# Mutating a nanobody against a bacterial DUF2283 protein

The starting design is a nanobody that lies across the strands and neighbouring loops of its target, a bacterial DUF2283 domain-containing protein. All structures and binding effects described here are computed predictions, not laboratory measurements.

Target: MATVTKPSTKTQQIIARVLDIGRQIAQLGNEDIWLSYDREADVLYVNFGNRQKATDTIALNEIGVLLRYQGKKLVGITVLEVSKRVKGEQG

Starting nanobody: QVQLQESGGGLVQAGGSLRLSCKASGIIFDDTQTTWYRQAPGKERELVALITDNGTPYTVDSVKGRFTISRDNVQNTVYLEMNNLKPEDTAVYYCNAHDPIRDESYWGQGTQVTVSS

Predicted starting complex, target first:
């Protein structure tokens, strides 16, 4: 019988976060979702469906978020300064 | 070959002005958004301003009203116009270009800005 080793406490916490992220992503809509986090820039790029050139971009200055549109369709969201938004690490 | 080249830094007295340039080559410039970051010695790199591929600007609150970002798609260049400079603006300024269609990002090598009181 093969021995199954339980993951470490740190790994269990990572798994819990990934499962929660996956659940929330699945609720965002019907399209494929592409996420790219650039750690050096501290930016999260979110793309919906096929990656497309935007015809318009709207800056939500108060929250540091850019909305990318092709016509009226939201095709992407850019989240600036991602790591600086997490106050109190109890997610 | 992709290259971003920052220029326009230097030494200026408080209250003065500088214009930084970020010139791009080897990329589809019209498809990129460009972000200016700065980093002072011993501090984390911080966002300053961004301009989208469509020309929509964004600036952080600490520089709003003093810094203006713009782009010239003919010259493949993004500018950061810095007015009313303060000693706390002293840093190395870096440009970053991101192509959201190809999910590619590139950094320049930085240009030093020093503001004396």
């Amino acid at each position: 019988m093969a021995t199954v080793t339980k993951p470490s406490t740190k790994t269990q916490q990572i798994i819990a976060r990934v499962l929660d992220i996956g659940r929330q992503i699945a609720q965002l809509g019907n399209e494929d979702i592409w996420l790219s986090y650039d750690r050096e820039a501290d930016v999260l790029y979110v793309n919906f469906g096929n990656r497309q050139k935007a015809t318009d971009t709207i800056a939500l200055n108060e929250i540091g978020v850019l909305l990318r549109y092709q016509g009226k369709k939201l095709v992407g969201i850019t989240v600036l300064e991602v790591s600086k938004r997490v106050k109190g690490e109890q997610g | 070959q992709v290259q971003l080249q920052e220029s326009g830094g230097g030494l200026v007295q408080a209250g003065g002005s500088l214009r930084l340039s970020c010139k791009a080559s080897g990329i589809i410039f019209d498809d990129t958004q460009t972000t200016w970051y700065r980093q002072a010695p011993g501090k984390e790199r911080e966002l300053v301003a961004l301009i989208t591929d469509n020309g929509t600007p964004y600036t952080v609150d600490s520089v709003k009203g003093r810094f203006t970002i713009s782009r010239d798609n003919v010259q493949n260049t993004v500018y950061l116009e810095m007015n009313n400079l303060k000693p706390e603006d002293t840093a190395v300024y870096y440009c970053n270009a991101h192509d959201p269609i190809r999910d590619e990002s590139y950094w320049g090598q930085g240009t030093q800005v020093t503001v004396s009181s």

Numbering runs sequentially along each chain, without an antibody scheme. The binder's second recognition loop, CDR2, follows target residues Ala54 to Thr57 and covers Leu66 and Leu80. CDR1 reaches target Lys53, while CDR3 meets target Tyr45, Arg51 and Arg68. The binder's framework also takes part, through Tyr37, Leu47 and Trp107. Each mutant is built on and compared with the baseline, the best design so far.

## p.His98Tyr

His98 in CDR3 rests against target Tyr45. Predicted binding with p.His98Tyr worsens, so the baseline stands.

Tyrosine keeps that contact and hydrogen-bonds to target Asn47, but CDR2 loses hydrogen bonds to the target backbone. The larger ring may shift the whole binder.

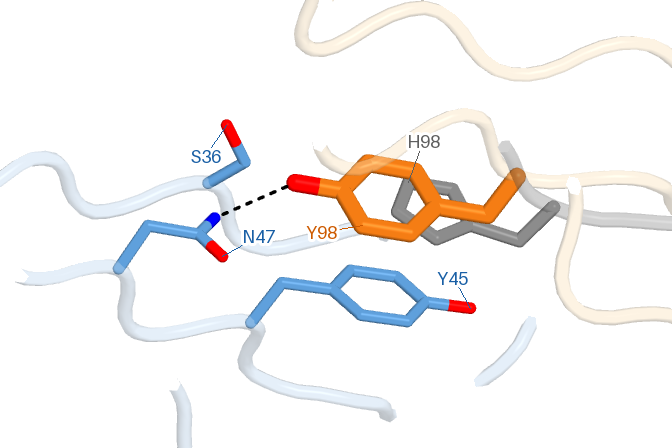
The p.His98Tyr site, with the old side chain gray, the new one orange, and target Ser36, Tyr45 and Asn47 blue. Each close-up shows one of several predicted models, with close polar atoms joined by dashes; only those that persist from model to model count as bonds in the text.

## p.Asp53Thr + p.Arg102Lys + p.Ser105Asn

Asp53 in CDR2 forms a salt bridge with target Lys53. In CDR3, Arg102 has no stable partner and Ser105 hydrogen-bonds to target Asp38. The combination greatly weakens predicted binding and is dropped.

The mutant cannot be placed reliably on the target, so its contacts offer no explanation.

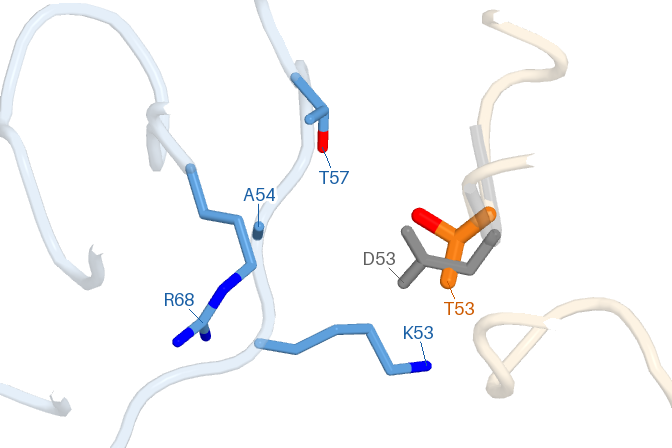
The p.Asp53Thr site with target Lys53, Ala54, Thr57 and Arg68.

## p.Pro57Gln

Pro57 in CDR2 only grazes target Ala59. Grafting p.Pro57Gln onto the baseline improves its modelled grip, and the mutation is kept.

Glutamine merely brushes target Ala59 and Asn61, but binder Thr56 now settles against target Thr57. Proline restricts the backbone, so removing it may let its neighbour fit better.

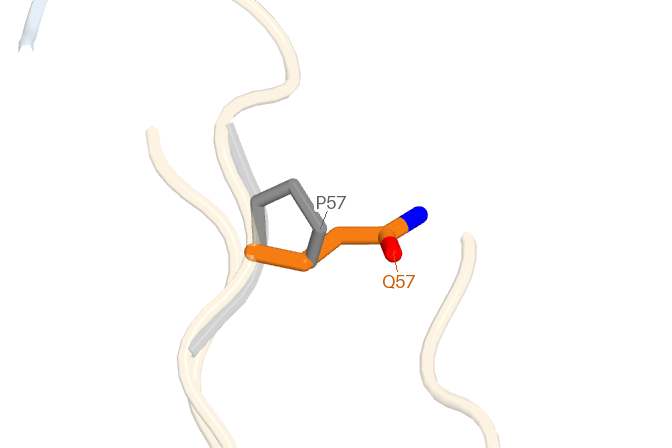
The p.Pro57Gln site, with no target residue near enough to draw.

## p.Thr32Tyr + p.Asn54Thr + p.Pro100His

Thr32 in CDR1 makes no lasting contact. Asn54 in CDR2 touches target Asp56 and hydrogen-bonds to target Thr57 and the Ala54 backbone, while Pro100 in CDR3 leans on target Arg68. This variant is predicted to perform better than the baseline, and all three mutations carry forward.

Tyr32 remains unengaged. Thr54 lies along target Ala54 to Asp56 and hydrogen-bonds to both the side chain and backbone of target Thr57. His100 adds packing against target Tyr45 and bonds through its backbone to target Arg51. Binder Asp53 switches its salt bridge from target Lys53 to Arg68, while binder Asp103 loses its bridge to Arg51. Positions 54 and 100 are plausible contributors, though neither is isolated here.

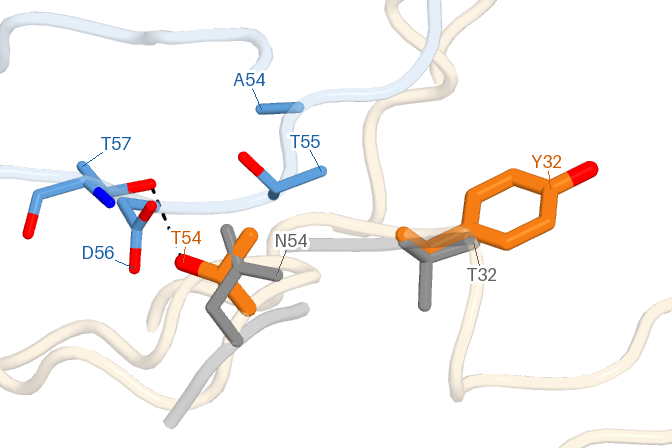
The p.Asn54Thr and p.Thr32Tyr sites with target Ala54 to Thr57.

## p.His100Lys

Binder His100 sits against target Tyr45 and Arg68 and bonds to target Arg51. Carrying p.His100Lys, the binder forms a far weaker predicted interaction than the baseline, so histidine stays.

Lysine still touches Tyr45 and Arg68, but the Arg51 bond disappears, as does the bridge from binder Asp53 to Arg68. A positive charge beside that arginine is probably unfavourable.

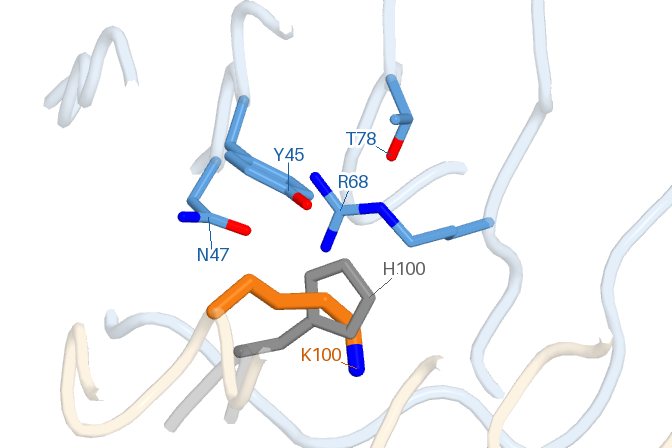
The p.His100Lys site with target Tyr45, Asn47, Arg68 and Thr78.

## p.His100Trp + p.Ile101Lys

In CDR3, His100 meets target Tyr45 and Arg68, and Ile101 lies along target Arg51, Gln52 and Lys53. Under these mutations, computed affinity moves downward, and neither is kept.

Tryptophan also reaches target Asn47 but lacks the backbone bond to Arg51, and lysine only skims Arg51. This positively charged target loop may repel it.

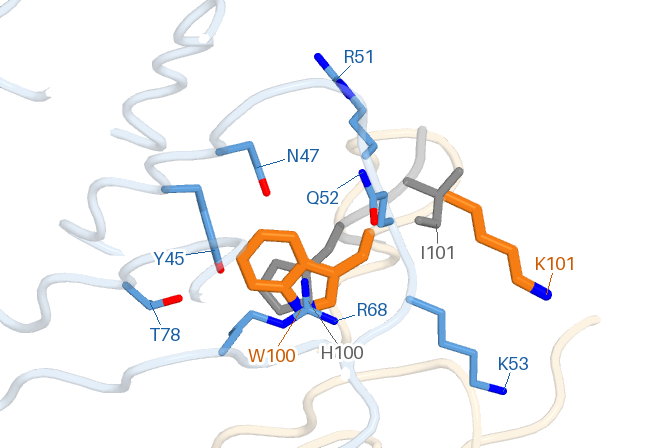
The p.His100Trp + p.Ile101Lys sites with target Tyr45, Arg51, Lys53 and Arg68.

## p.Thr54Asn + p.Ile101Arg

Binder Thr54 hydrogen-bonds to target Thr57, and binder Ile101 covers target Arg51 to Lys53. Predicted binding with this pair worsens sharply, leaving the baseline in place.

Asparagine loses some packing and the bond to the Thr57 backbone. Arginine brings a like charge close to target Lys53, and binder Asp53 parts from target Arg68. Either mutation could be responsible.

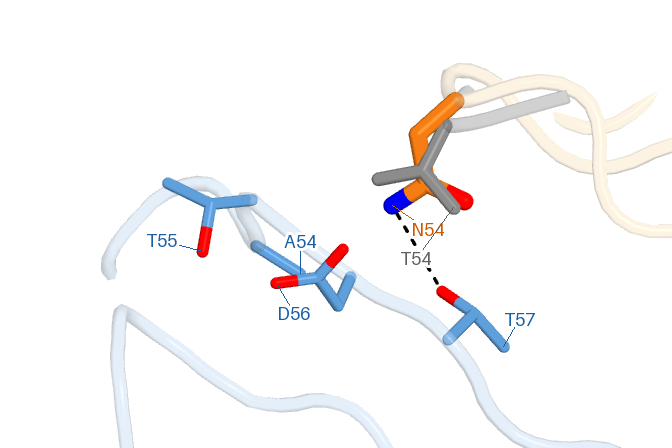
The p.Thr54Asn site with target Ala54 to Thr57.

## p.Gln33Ser + p.Tyr58Leu

Gln33 in CDR1 lightly touches target Tyr45, Leu66 and Thr78. Tyr58 in CDR2 covers target Asn61, Gly64, Leu66 and Leu80. The pair weakens modelled binding and is discarded.

Serine just brushes target Arg68, and leucine no longer reaches Gly64 or Leu66. Smaller side chains may leave this surface underfilled.

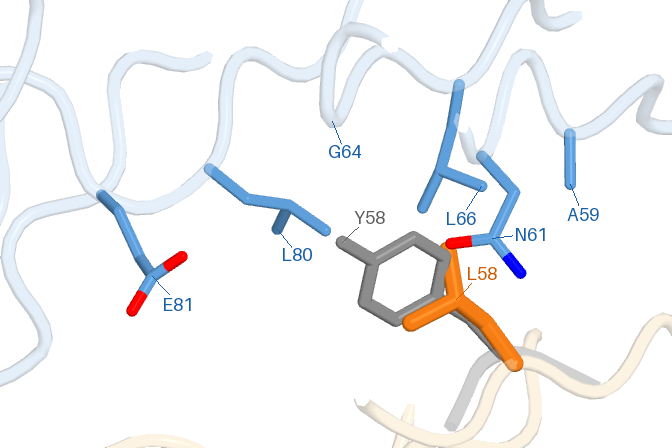
The p.Tyr58Leu site with target Asn61, Gly64, Leu66 and Leu80.

## p.Asp53Gly + p.Tyr58Phe

In CDR2, Asp53 pairs with target Arg68, and Tyr58 covers the patch around target Leu80. Grafting both mutations onto the baseline greatly loosens its predicted grip, so neither stays.

Glycine cannot form the salt bridge, whereas phenylalanine keeps the ring's contacts except target Leu66. The missing bridge seems the likelier cause, although added flexibility or the lost hydroxyl could matter.

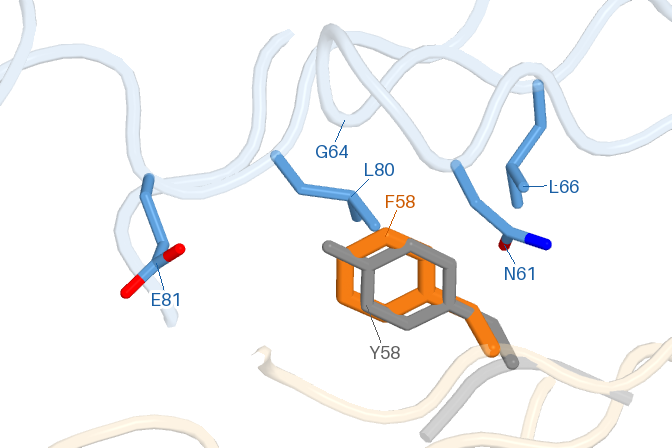
The p.Tyr58Phe site with target Asn61, Gly64, Leu66 and Leu80.

## p.Asp31Leu + p.Leu50His + p.Tyr58Asn

Asp31 in CDR1 forms a salt bridge with target Lys53, while Leu50 and Tyr58 in CDR2 cover target Leu66 and Leu80. The variant is predicted to perform far worse than the baseline and is set aside.

No trustworthy bound arrangement emerges. Removing a charge pair while putting polar groups over leucines is a plausible but unconfirmed explanation.

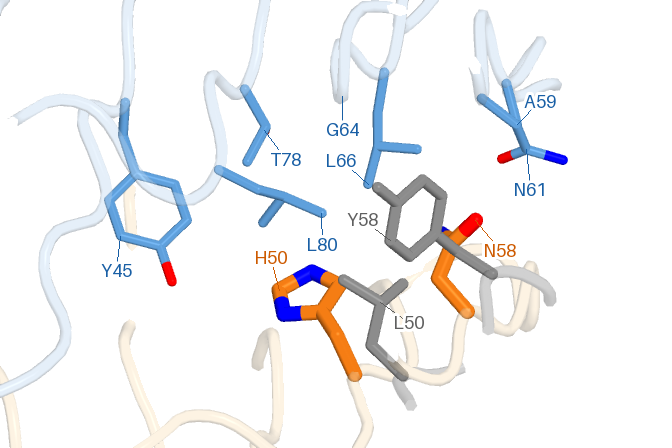
The p.Tyr58Asn and p.Leu50His sites with target Asn61, Gly64, Leu66 and Leu80.

## p.Thr52Ala + p.Ile101Val

Thr52 in CDR2 touches target Thr57, and Ile101 in CDR3 lies along target Arg51 to Lys53. Carrying both mutations, the binder forms a stronger predicted interaction and becomes the new baseline.

Alanine retains the Thr57 contact. Valine rests on target Gln52 and Lys53 and takes over from binder His100 the backbone bond to Arg51. Binder Asp103 regains its bridge to Arg51, and binder Gln33 hydrogen-bonds to target Tyr45, though binder Thr54 loses its bond to the Thr57 backbone. Trimming the side chains may let the loops seat better, but the two effects cannot be separated.

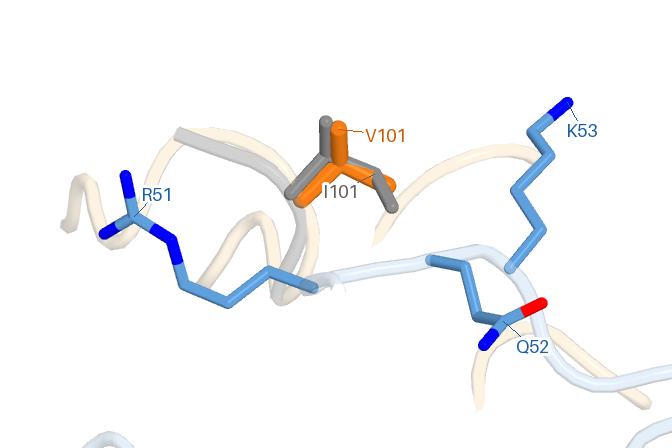
The p.Ile101Val site with target Arg51, Gln52 and Lys53.

## p.Tyr58Arg + p.His98Phe

Binder Tyr58 now covers target Asn61, Gly64 and Leu80, and binder His98 meets target Tyr45. Under this pair, predicted affinity falls steeply, and the baseline holds.

Arginine hydrogen-bonds to Asn61 but leaves Gly64, while phenylalanine stays against Tyr45. Binder Asp53 loses its bridge and binder Val101 its packing, suggesting a disturbance that spreads across the interface.

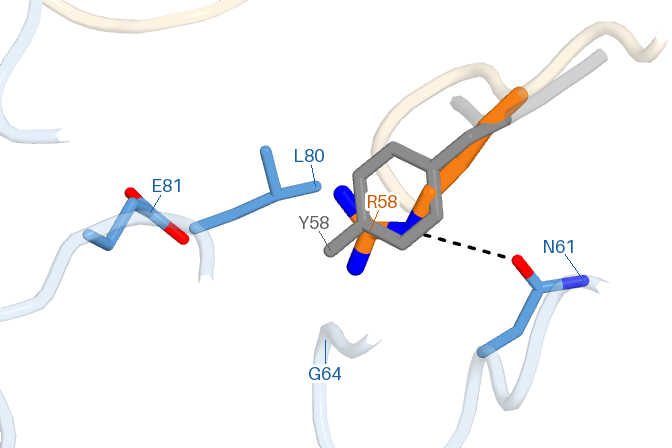
The p.Tyr58Arg site with target Asn61, Gly64, Leu80 and Glu81.

## p.His100Ser + p.Asp103Tyr

In CDR3, His100 contacts target Tyr45 and Arg68, while Asp103 hydrogen-bonds to target Ser36 and pairs with target Arg51. Computed binding with these mutations worsens greatly, and both are dropped.

Serine trades the ring's packing for a hydrogen bond to Arg68, and tyrosine simply rests on Ser36. The salt bridges to both target arginines vanish, which probably accounts for much of the loss.

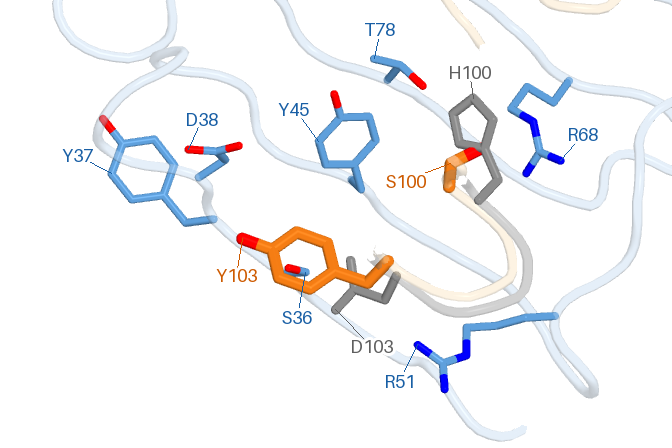
The p.His100Ser + p.Asp103Tyr sites with target Ser36, Tyr45, Arg51 and Arg68.

## p.Gln33Arg

Gln33 in CDR1 hydrogen-bonds to target Tyr45. The mutation severely weakens predicted binding, so glutamine remains.

Arginine keeps the bond and adds packing, so the contacts do not explain the result. Extra bulk or positive charge may be costly on this part of the target.

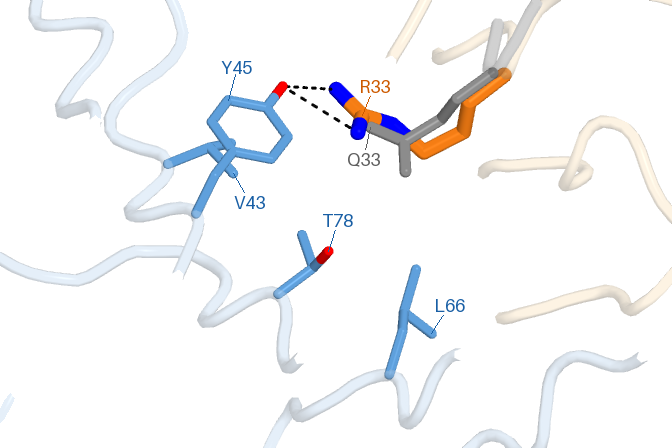
The p.Gln33Arg site with target Val43, Tyr45, Leu66 and Thr78.

## p.His98Ile + p.Asp103Tyr

In CDR3, His98 touches target Tyr45, and Asp103 engages target Ser36 and Arg51. Adding this pair to the baseline loosens its modelled grip drastically, and neither is retained.

Both new side chains meet Tyr45, and Tyr103 also touches Arg51 and hydrogen-bonds to target Asn47. Both target arginines again lose their salt bridges, and neutral contacts apparently cannot compensate.

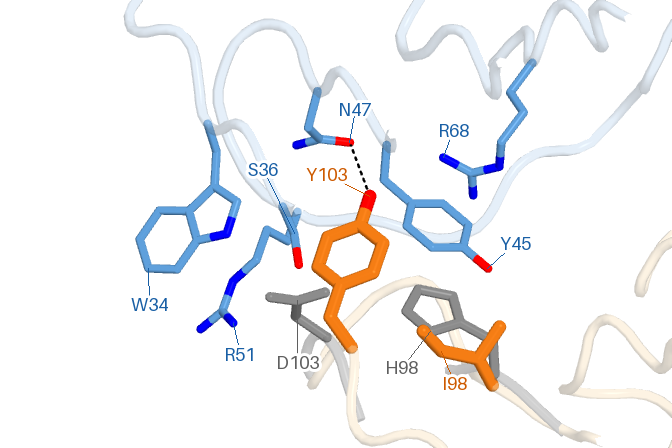
The p.His98Ile + p.Asp103Tyr sites with target Ser36, Tyr45, Asn47 and Arg51.

## p.Leu50Phe + p.Thr54Val

In CDR2, Leu50 sits on target Leu66 and Leu80, and Thr54 hydrogen-bonds to target Thr57. This variant is predicted to perform far worse than the baseline and is not kept.

Phenylalanine touches the same leucines, but binder Tyr58 slips off target Gly64, perhaps through crowding. Valine lies along target Ala54 to Asp56 but lacks the hydroxyl that bonds to Thr57. Either change could contribute.

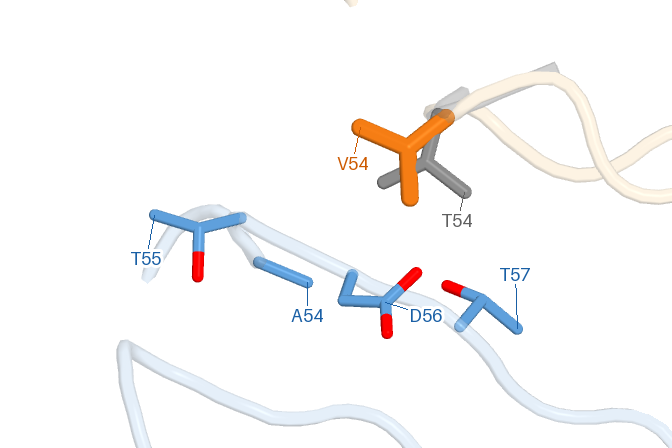
The p.Thr54Val site with target Ala54 to Thr57.

## The final design and what this target wants

The best design carries p.Thr32Tyr + p.Thr52Ala + p.Asn54Thr + p.Pro57Gln + p.Pro100His + p.Ile101Val. It is predicted to bind far better than the start, with a confidently modelled interface.

Final nanobody: QVQLQESGGGLVQAGGSLRLSCKASGIIFDDYQTTWYRQAPGKERELVALIADTGTQYTVDSVKGRFTISRDNVQNTVYLEMNNLKPEDTAVYYCNAHDHVRDESYWGQGTQVTVSS

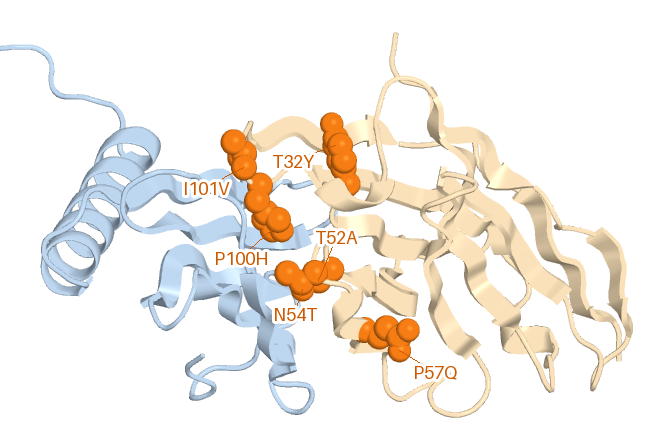
The final complex, with the target pale blue, the binder pale orange and side chains that differ from the start as orange spheres.

The predictions favour acidic binder residues facing the target's positive charges: Asp31 with Lys53, Asp53 with Arg68, and Asp103 with Arg51. They favour binder Leu50 and Tyr58 over the hydrophobic patch around target Leu80, and binder Gln33, His98 and His100 around target Tyr45. Along target Arg51 to Thr57, compact binder residues fare best: Ala52, Val101 and the hydrogen-bonding Thr54 and Thr56. Glutamine is preferred to proline at binder position 57. Framework Tyr37, Leu47 and Trp107 complete the interface but are never varied.

The predictions argue against positive charge at binder positions 33 and 100, and probably 101, and against tyrosine at 98. Mutants that remove the interface aspartates or replace Tyr58 also fare worse, although those changes always come with others. A new contact deserves to be judged by what happens to the rest of the interface.